# A nanobody against Actin-related protein 2/3 complex subunit 5

Target, from Dimargaritaceae: MAHRQIDVDILNNDRYIDEFEALSTQTPEEVEAQVQNKASTVRSALTRGNVQEALHLALENPPFGNRFASAQHLNGQLVMDVLSSTKTSDILSTVQALSQDEVDVLTKYIYHGLAHPATYNCGILLAWHEKVTEVGGLGTLVRMLTDNKALNA

Starting nanobody: QVQLVESGGGLVQAGGSLRLSCAASGRTDSIIITGWFRQAPGKEREFVAAILGFDGSTYYADSVKGRFTISRDNAKNTVYLQMNSLKPEDTAVYYCAALSAESAYGFGPLPFGYWGQGTQVTVSS

The two are predicted to dock like this:
Amino acid sequence: MAHRQIDVDILNNDRYIDEFEALSTQTPEEVEAQVQNKASTVRSALTRGNVQEALHLALENPPFGNRFASAQHLNGQLVMDVLSSTKTSDILSTVQALSQDEVDVLTKYIYHGLAHPATYNCGILLAWHEKVTEVGGLGTLVRMLTDNKALNA
Amino acid sequence: QVQLVESGGGLVQAGGSLRLSCAASGRTDSIIITGWFRQAPGKEREFVAAILGFDGSTYYADSVKGRFTISRDNAKNTVYLQMNSLKPEDTAVYYCAALSAESAYGFGPLPFGYWGQGTQVTVSS
């Protein structure tokens, strides 16, 4: 347990770059370009009416990590576009088609959007949250709360 | 930035009760989940309870259901854990944790949540 530690004991109060190393060998520009390429495929799937494929694509390889703020915002907008384009009656079946990892990633985007009501339609997000909670249960919540503890081990 | 301070721990006899408090300060309007975890000596930290900020939904580990109640007082920026029918197995350091909106994406090396320093709960037989 680290601190000021409890948040930084190992090593740092800084950006905790080590726990986000999945993208560490790429530049922010490379990661943003990857998300821009993803954006065209997501929007193509939406144009064909295939919201399940669009959501799988939007949730794939999320650009988490402090160095990638621009990519993170772009990917967040792609996810919100898919959620907004999905009929309410299709939400449950769309969530049921996701893997557990995909449900966890989607849950992060839903909570981010619910915390920014001036930017996002919270009515849509609450409808999705209801179905995500139905499918993912307590395990998703616990993983959200503990997702950052590796730094302090 | 969010700071969390736990209080209310102590020594209590089996079957007794304690109420823990988690007072939040700083950018508290960004908190979207507050939860309690506990860690007994030699064991891994385990989930106890959580409350969601936007709708007040509550969640409990099976080991505490029916005995513990999590609640929130928004005016005081404080989350409570009412612990009833305490057992020696509940002995642990209890930590408050909060997930903020800024950390929901994992926007960098900062932790997704904030943690308090812990408060000791000891239940004697």

The starting binder covered a largely hydrophobic, helical surface that included target Tyr111, Leu114, Leu138, Leu141 and Leu145. CDR1, CDR2 and the framework lay against this surface, while CDR3 reached toward target loops around Gly65 and Asn148. All structures and binding changes were computed, not measured. Numbering runs sequentially along each chain rather than following an antibody scheme, and every swap was in the binder.

## The middle of CDR3

The first mutant, p.Pro109Tyr, replaced a proline resting on target Phe20. Carrying it, the binder was predicted to bind about like the starting design, which remained the running best. The pose shifted, but tyrosine still met Phe20, suggesting that either ring could serve there.

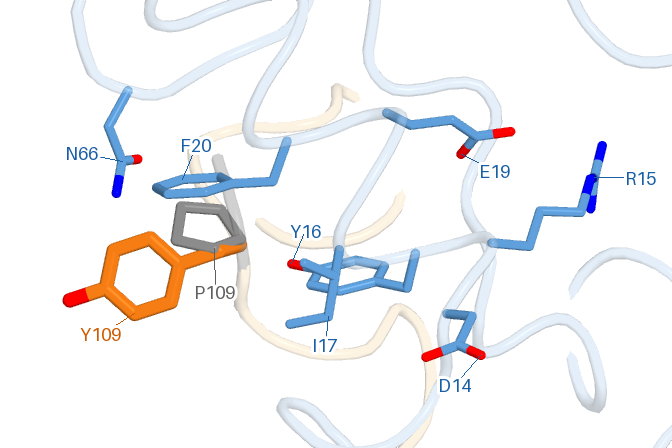
The p.Pro109Tyr swap near target Tyr16 and Phe20, with the old side chain gray, the new one orange and target residues blue. Dashes in these pictures mark polar contacts in a single prediction; the discussion ignores those that don't recur across predictions.

In p.Tyr105Asn/p.Gly106Pro, the old tyrosine had touched target Tyr109 and His112, and the glycine had shared a backbone hydrogen bond with target Gly65. Should the binder carry both swaps, the prediction ran, its affinity would hold roughly steady. Asn105 only grazed target Lys108, but Pro106 settled against target Lys108, Tyr109 and His112, perhaps making up for the tyrosine. The pair was not kept.

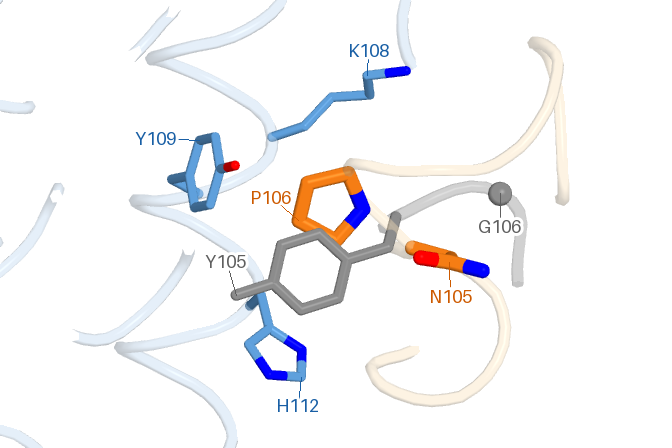
The p.Tyr105Asn/p.Gly106Pro swaps by target Lys108, Tyr109 and His112, with the old binder laid onto the new pose.

Next, p.Leu110Glu put a charge where leucine had contacted target Tyr16. Placed in the running best, it left modelled binding about where it was and was set aside. Glutamate found no lasting partner, while binder Phe112 gained a possibly compensating contact with target Lys108.

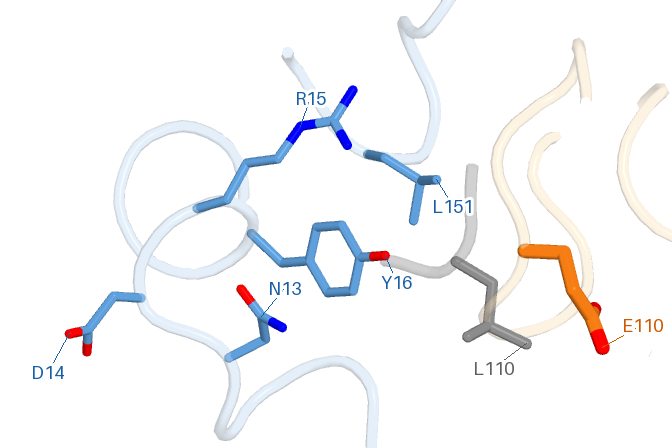
The p.Leu110Glu swap near target Arg15, Tyr16 and Leu151.

The mutant p.Ala101Tyr/p.Leu110Phe enlarged residues that had touched target Ala115 and Tyr16, respectively. With these swaps, the binder was expected to bind much like the running best, which stayed unchanged. Tyr101 remained on Ala115, Phe110 merely brushed target Leu151, and contacts with target Phe20 and Asp147 disappeared. The added bulk apparently bought little packing.

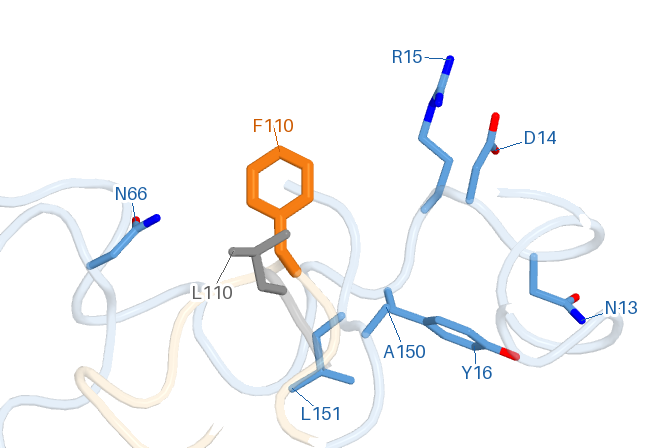
The p.Leu110Phe swap near target Tyr16, Ala150 and Leu151.

With p.Leu110Ala, the same leucine on target Tyr16 was trimmed to a methyl group. Should the binder carry it, computed affinity would scarcely move, so it was not retained. Alanine made no stable contact and binder Pro109 left target Phe20, suggesting that this edge contributed little in the starting pose.

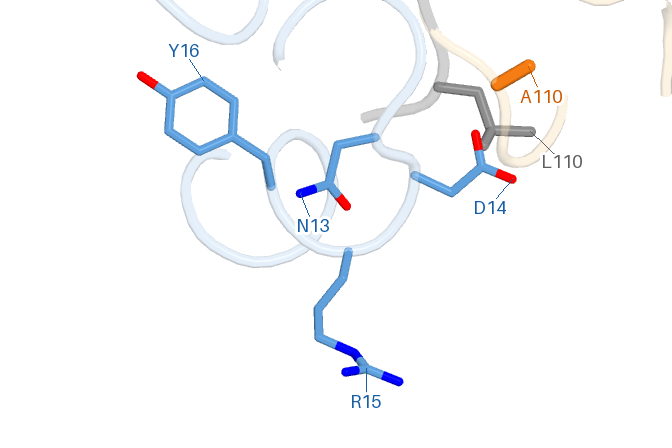
The p.Leu110Ala swap beside target Asp14, Arg15 and Tyr16.

The pair p.Gly106Glu/p.Pro109Glu replaced the glycine bonded to target Gly65 and the proline on target Phe20. In the running best, it shifted predicted binding very unfavorably. No reliable pose emerged, so contacts could not explain the loss. Added negative charge or an altered loop shape may have contributed.

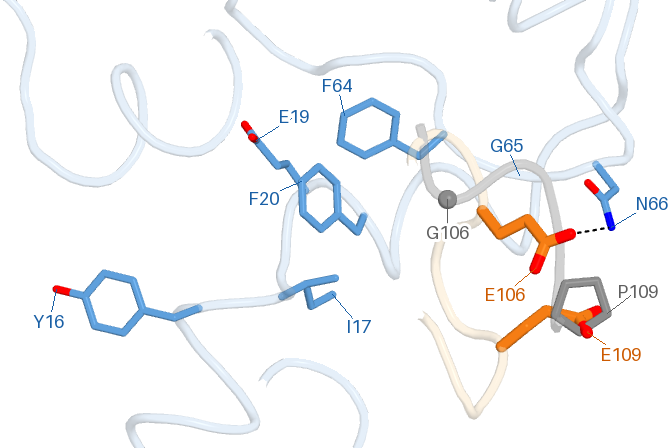
The p.Gly106Glu/p.Pro109Glu swaps near target Glu19, Phe20 and Gly65.

## CDR2 and the CDR3 loop

In CDR2, p.Phe54Pro removed an aromatic ring lying against target Tyr111, Leu114, Leu126 and His129. Carrying it, the binder was predicted to bind better, and this mutant became the running best. Proline kept only Leu114, but in the shifted pose binder Asp55 reached target Leu126 and binder Leu99 reached target Tyr111, while binder Pro109 left target Phe20. A compact, rigid residue may have let its neighbors sit better against the helices.

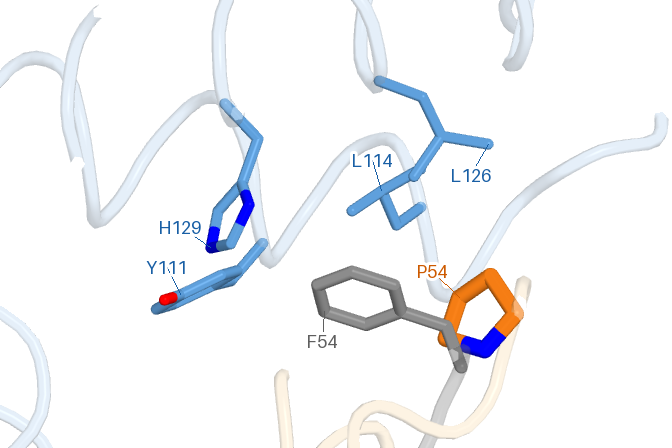
The p.Phe54Pro swap among target Tyr111, Leu114, Leu126 and His129.

The swap p.Phe107Tyr added a hydroxyl to a CDR3 ring that by then had no consistent target partner. Should the binder carry it, its modelled affinity would fall. Tyrosine reached target Phe20 as the pose moved, a gain that did not explain the decline.

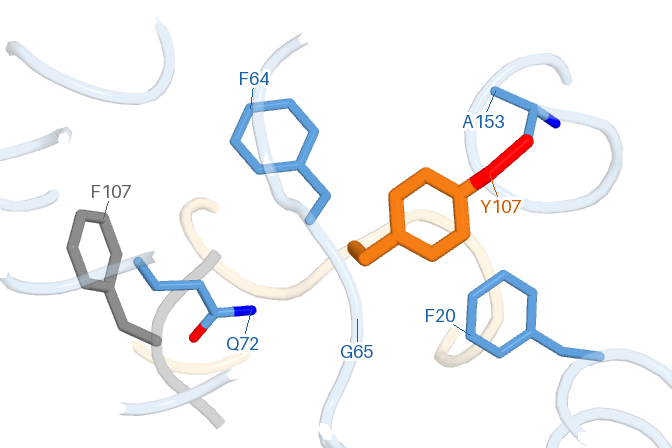
The p.Phe107Tyr swap near target Phe20, Phe64 and Gln72, with the old binder laid onto the new pose.

In p.Pro54Phe/p.Ser100Thr, the proline on target Leu114 was reverted, alongside a swap at a CDR3 serine with no regular contact. Together they shifted computed binding unfavorably. Phe54 recovered its former partners, but the contacts gained by binder Asp55 and Leu99 vanished, and Thr100 stayed unengaged. This fitted an undoing of the proline's benefit, although threonine's effect was not isolated.

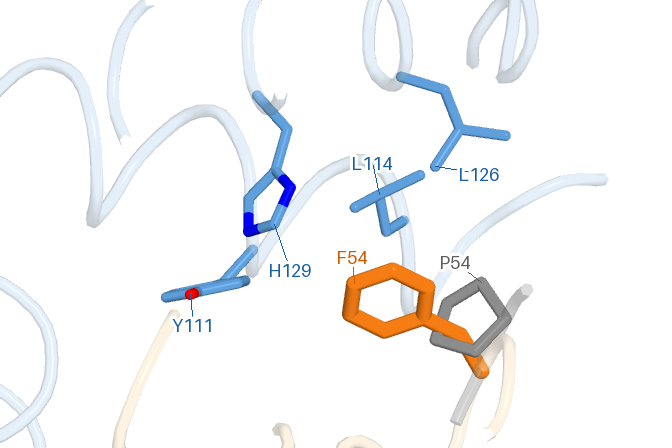
The p.Pro54Phe swap among target Tyr111, Leu114, Leu126 and His129.

## The base of CDR3

Near the end of CDR3, p.Gly113Val replaced a glycine that only skimmed target Ala150. Carrying valine, the binder was predicted to bind far better, and the swap joined Pro54 in the running best. In the shifted pose, Val113 lay against target Leu145 and formed a backbone-to-backbone hydrogen bond with target Leu151. Valine favors an extended backbone, so it probably helped pair this segment with the target loop while covering hydrophobic surface.

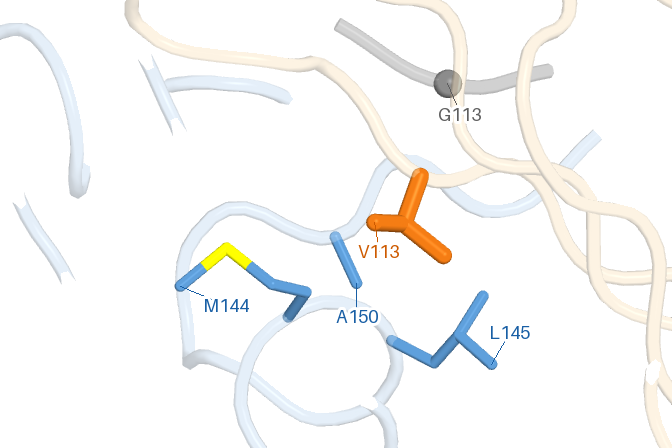
The p.Gly113Val swap beside target Met144, Leu145 and Ala150.

## CDR2 and CDR3 side chains

The CDR2 mutant p.Ala50Val/p.Pro54Ala changed an alanine in faint contact with target Leu141 and the proline on target Leu114. Should the binder carry both, its expected affinity would fall steeply. There was no trustworthy pose to interpret. Crowding by valine and loss of proline's rigidity were both possible causes.

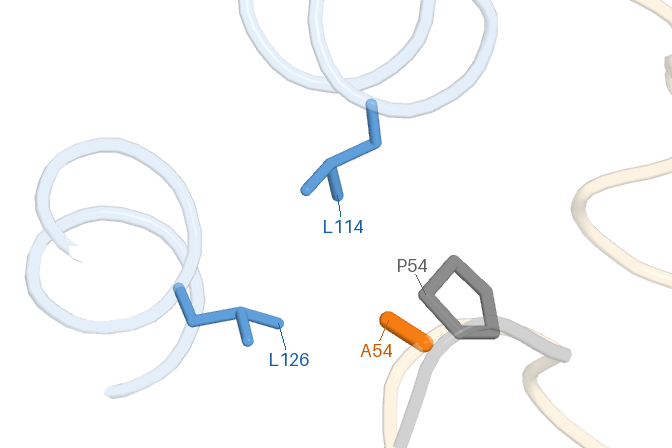
The p.Pro54Ala swap near target Leu114 and Leu126.

In p.Pro54Phe/p.Tyr105Val, the proline had touched target Leu114, and the tyrosine had come to lie on target Asp9 and Ile10. Placed in the running best, the pair moved modelled binding sharply for the worse. Phe54 regained its original partners and binder Leu110 met target Leu151, but Val105 held no lasting contact. Binder Ile32, Asp55 and Phe107 lost target Leu114, Leu126 and Asn66, respectively. Either swap could have unsettled the fit.

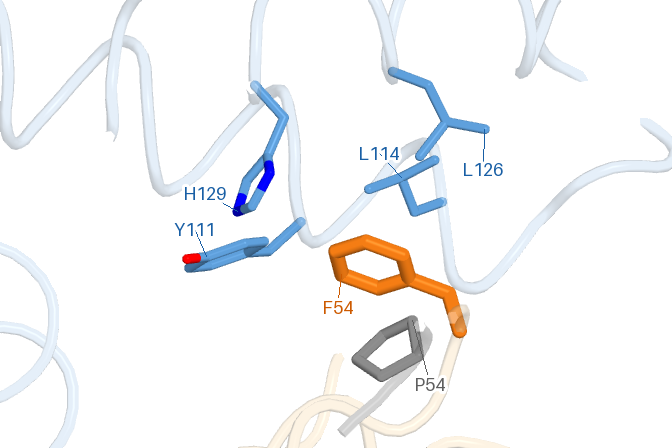
The p.Pro54Phe swap with target Tyr111, Leu114, Leu126 and His129.

The mutant p.Leu52Ile/p.Pro109Tyr altered a CDR2 leucine on target His129 and a proline now nestled among target Phe64, Lys108, Tyr109 and His112. Carrying both, the binder was predicted to bind far worse than the running best. Ile52 kept His129, but the new tyrosine touched only target Phe64 and Gln72, and binder Ile32 lost target Leu114. Tyrosine, tolerated earlier, may not have suited the proline's new surroundings, though isoleucine could also have contributed.

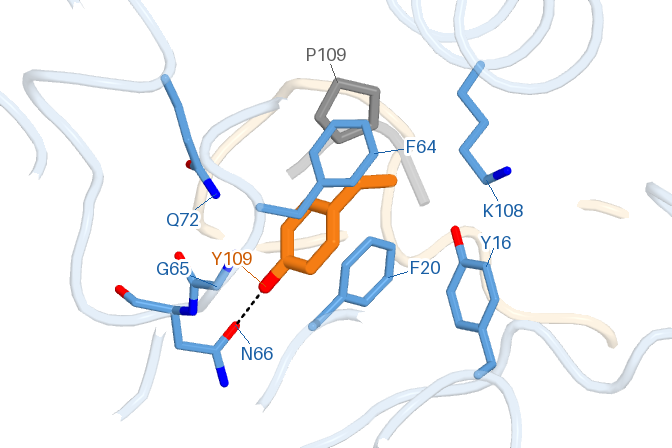
The p.Pro109Tyr swap near target Phe64, Gln72 and Lys108.

## CDR3 residues 107 to 111 and the CDR2 turn

Before p.Phe107Tyr/p.Gly108Ser, the phenylalanine touched target Phe20 and Asn66, and the glycine made a backbone hydrogen bond to target Gln72. Should the binder carry the pair, its computed affinity would rise, so both entered the running best. Tyr107 lay against target Gln72 and His73, Ser108 made a backbone hydrogen bond to target His112, and binder Phe112 gained target Lys149. Tyrosine alone had lowered predicted binding earlier, so the benefit may have depended on serine or on the pose adopted with Val113.

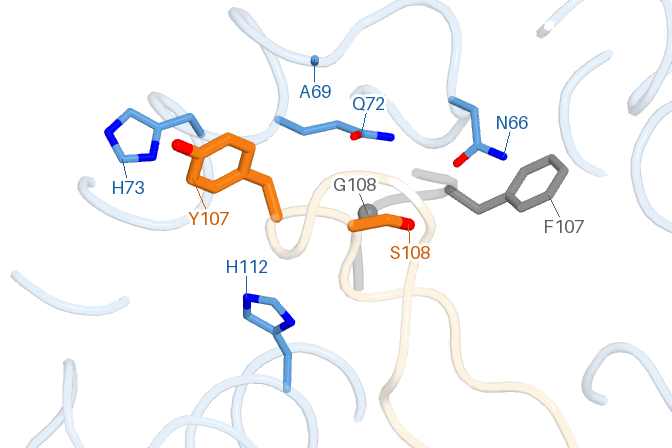
The p.Phe107Tyr/p.Gly108Ser swaps near target Gln72, His73 and His112, with the old binder laid onto the new pose.

The swap p.Pro111Arg replaced a proline seated against target Lys108 and Asn148. In the running best, it caused a large unfavorable shift in predicted binding. Arginine hardly reached Lys108, and the pose moved. Although binder Trp115 gained target Thr146, binder Phe112 left target Lys149, and binder Val113 lost its backbone bonds to target Lys149 and Leu151. Losing proline's constraint probably disturbed that pairing, perhaps aggravated by repulsion from Lys108.

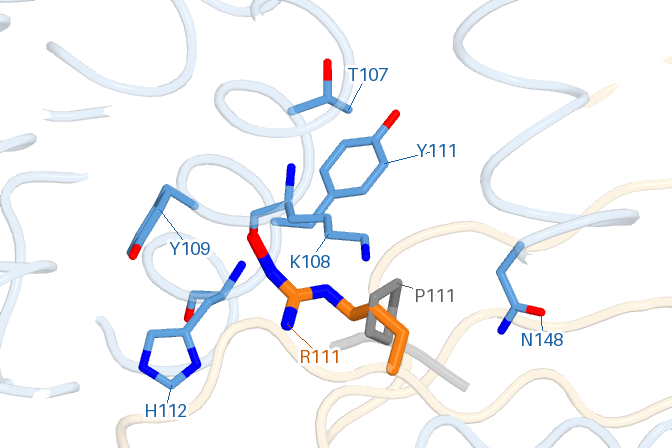
The p.Pro111Arg swap near target Lys108, His112 and Asn148.

With p.Pro111Leu, the same proline on target Lys108 and Asn148 gave way to an uncharged side chain. Carrying it, the binder was modelled to bind far worse. Leucine touched target Lys108, Tyr111 and Leu151, but binder Pro109 and Leu110 lost target Lys108 and Phe64, respectively, and binder Tyr107 traded target Gln72 for Ala69. Charge could not account for both swaps at this position, which suggested that proline shaped the loop.

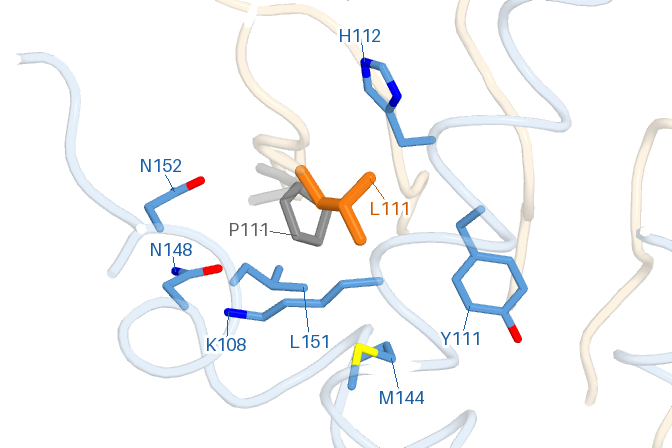
The p.Pro111Leu swap near target Lys108, Tyr111 and Leu151.

The mutant p.Pro54Tyr/p.Leu110Tyr replaced the proline on target Leu114 and a leucine now on target Phe20 and Phe64. Should the binder carry both, its predicted affinity would drop sharply. The tyrosines kept those partners, with Tyr54 adding target Cys122 and Leu126 and Tyr110 adding target Lys108. As the pose moved, binder Tyr105 traded target Asn66 for His112 and binder Tyr107 bonded to Asn66, while binder Ile32 and Leu52 lost target Leu114 and His129. The larger rings may have displaced their neighbors, but their separate effects were unresolved.

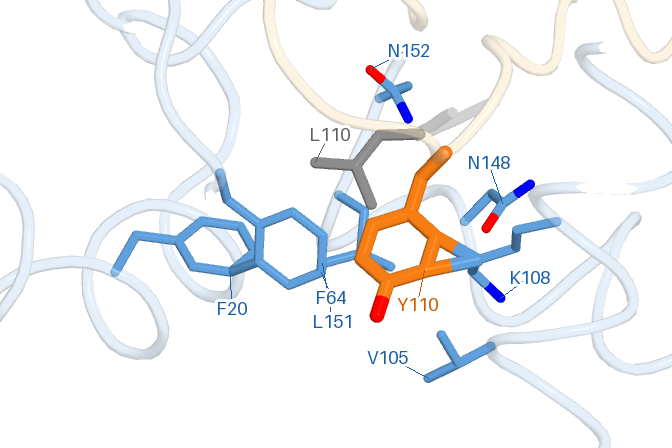
The p.Leu110Tyr swap near target Phe20, Phe64 and Lys108.

## The whole interface

The overall best design carried p.Phe54Pro/p.Phe107Tyr/p.Gly108Ser/p.Gly113Val. It was predicted to bind far better than the starting nanobody, with a confidently modelled interface.

Final nanobody: QVQLVESGGGLVQAGGSLRLSCAASGRTDSIIITGWFRQAPGKEREFVAAILGPDGSTYYADSVKGRFTISRDNAKNTVYLQMNSLKPEDTAVYYCAALSAESAYGYSPLPFVYWGQGTQVTVSS

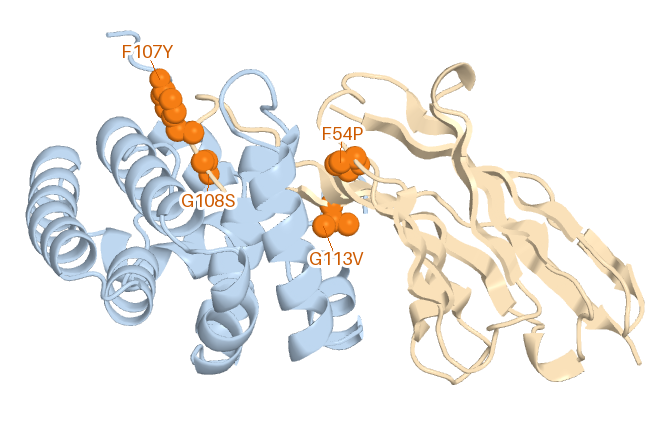
The final complex, with the target pale blue, the binder pale orange and side chains that differ from the start as orange spheres.

The predictions favored a binder that covered the target's helices with hydrophobic and aromatic side chains. Binder Ile32, Ile33, Phe37, Phe47, Tyr59 and Leu99 did this around target Tyr111, Leu141 and Leu145, although none was varied. In CDR2, compact Pro54 was preferred to phenylalanine.

In CDR3, the predictions favored a branched hydrophobic residue, valine, at binder position 113, lying on target Leu145 with its backbone paired to target Lys149 and Leu151. They also favored proline at binder position 111, the Tyr107 and Ser108 pair against target Gln72, His73 and His112, and, less certainly, proline at binder position 109.

They argued against replacing binder Pro111 and against combinations that put an aromatic ring at position 54, glutamates at 106 and 109, or valine at 50 with alanine at 54. A side chain that touched more of the target often came with weaker predicted binding when its neighbors lost their own contacts.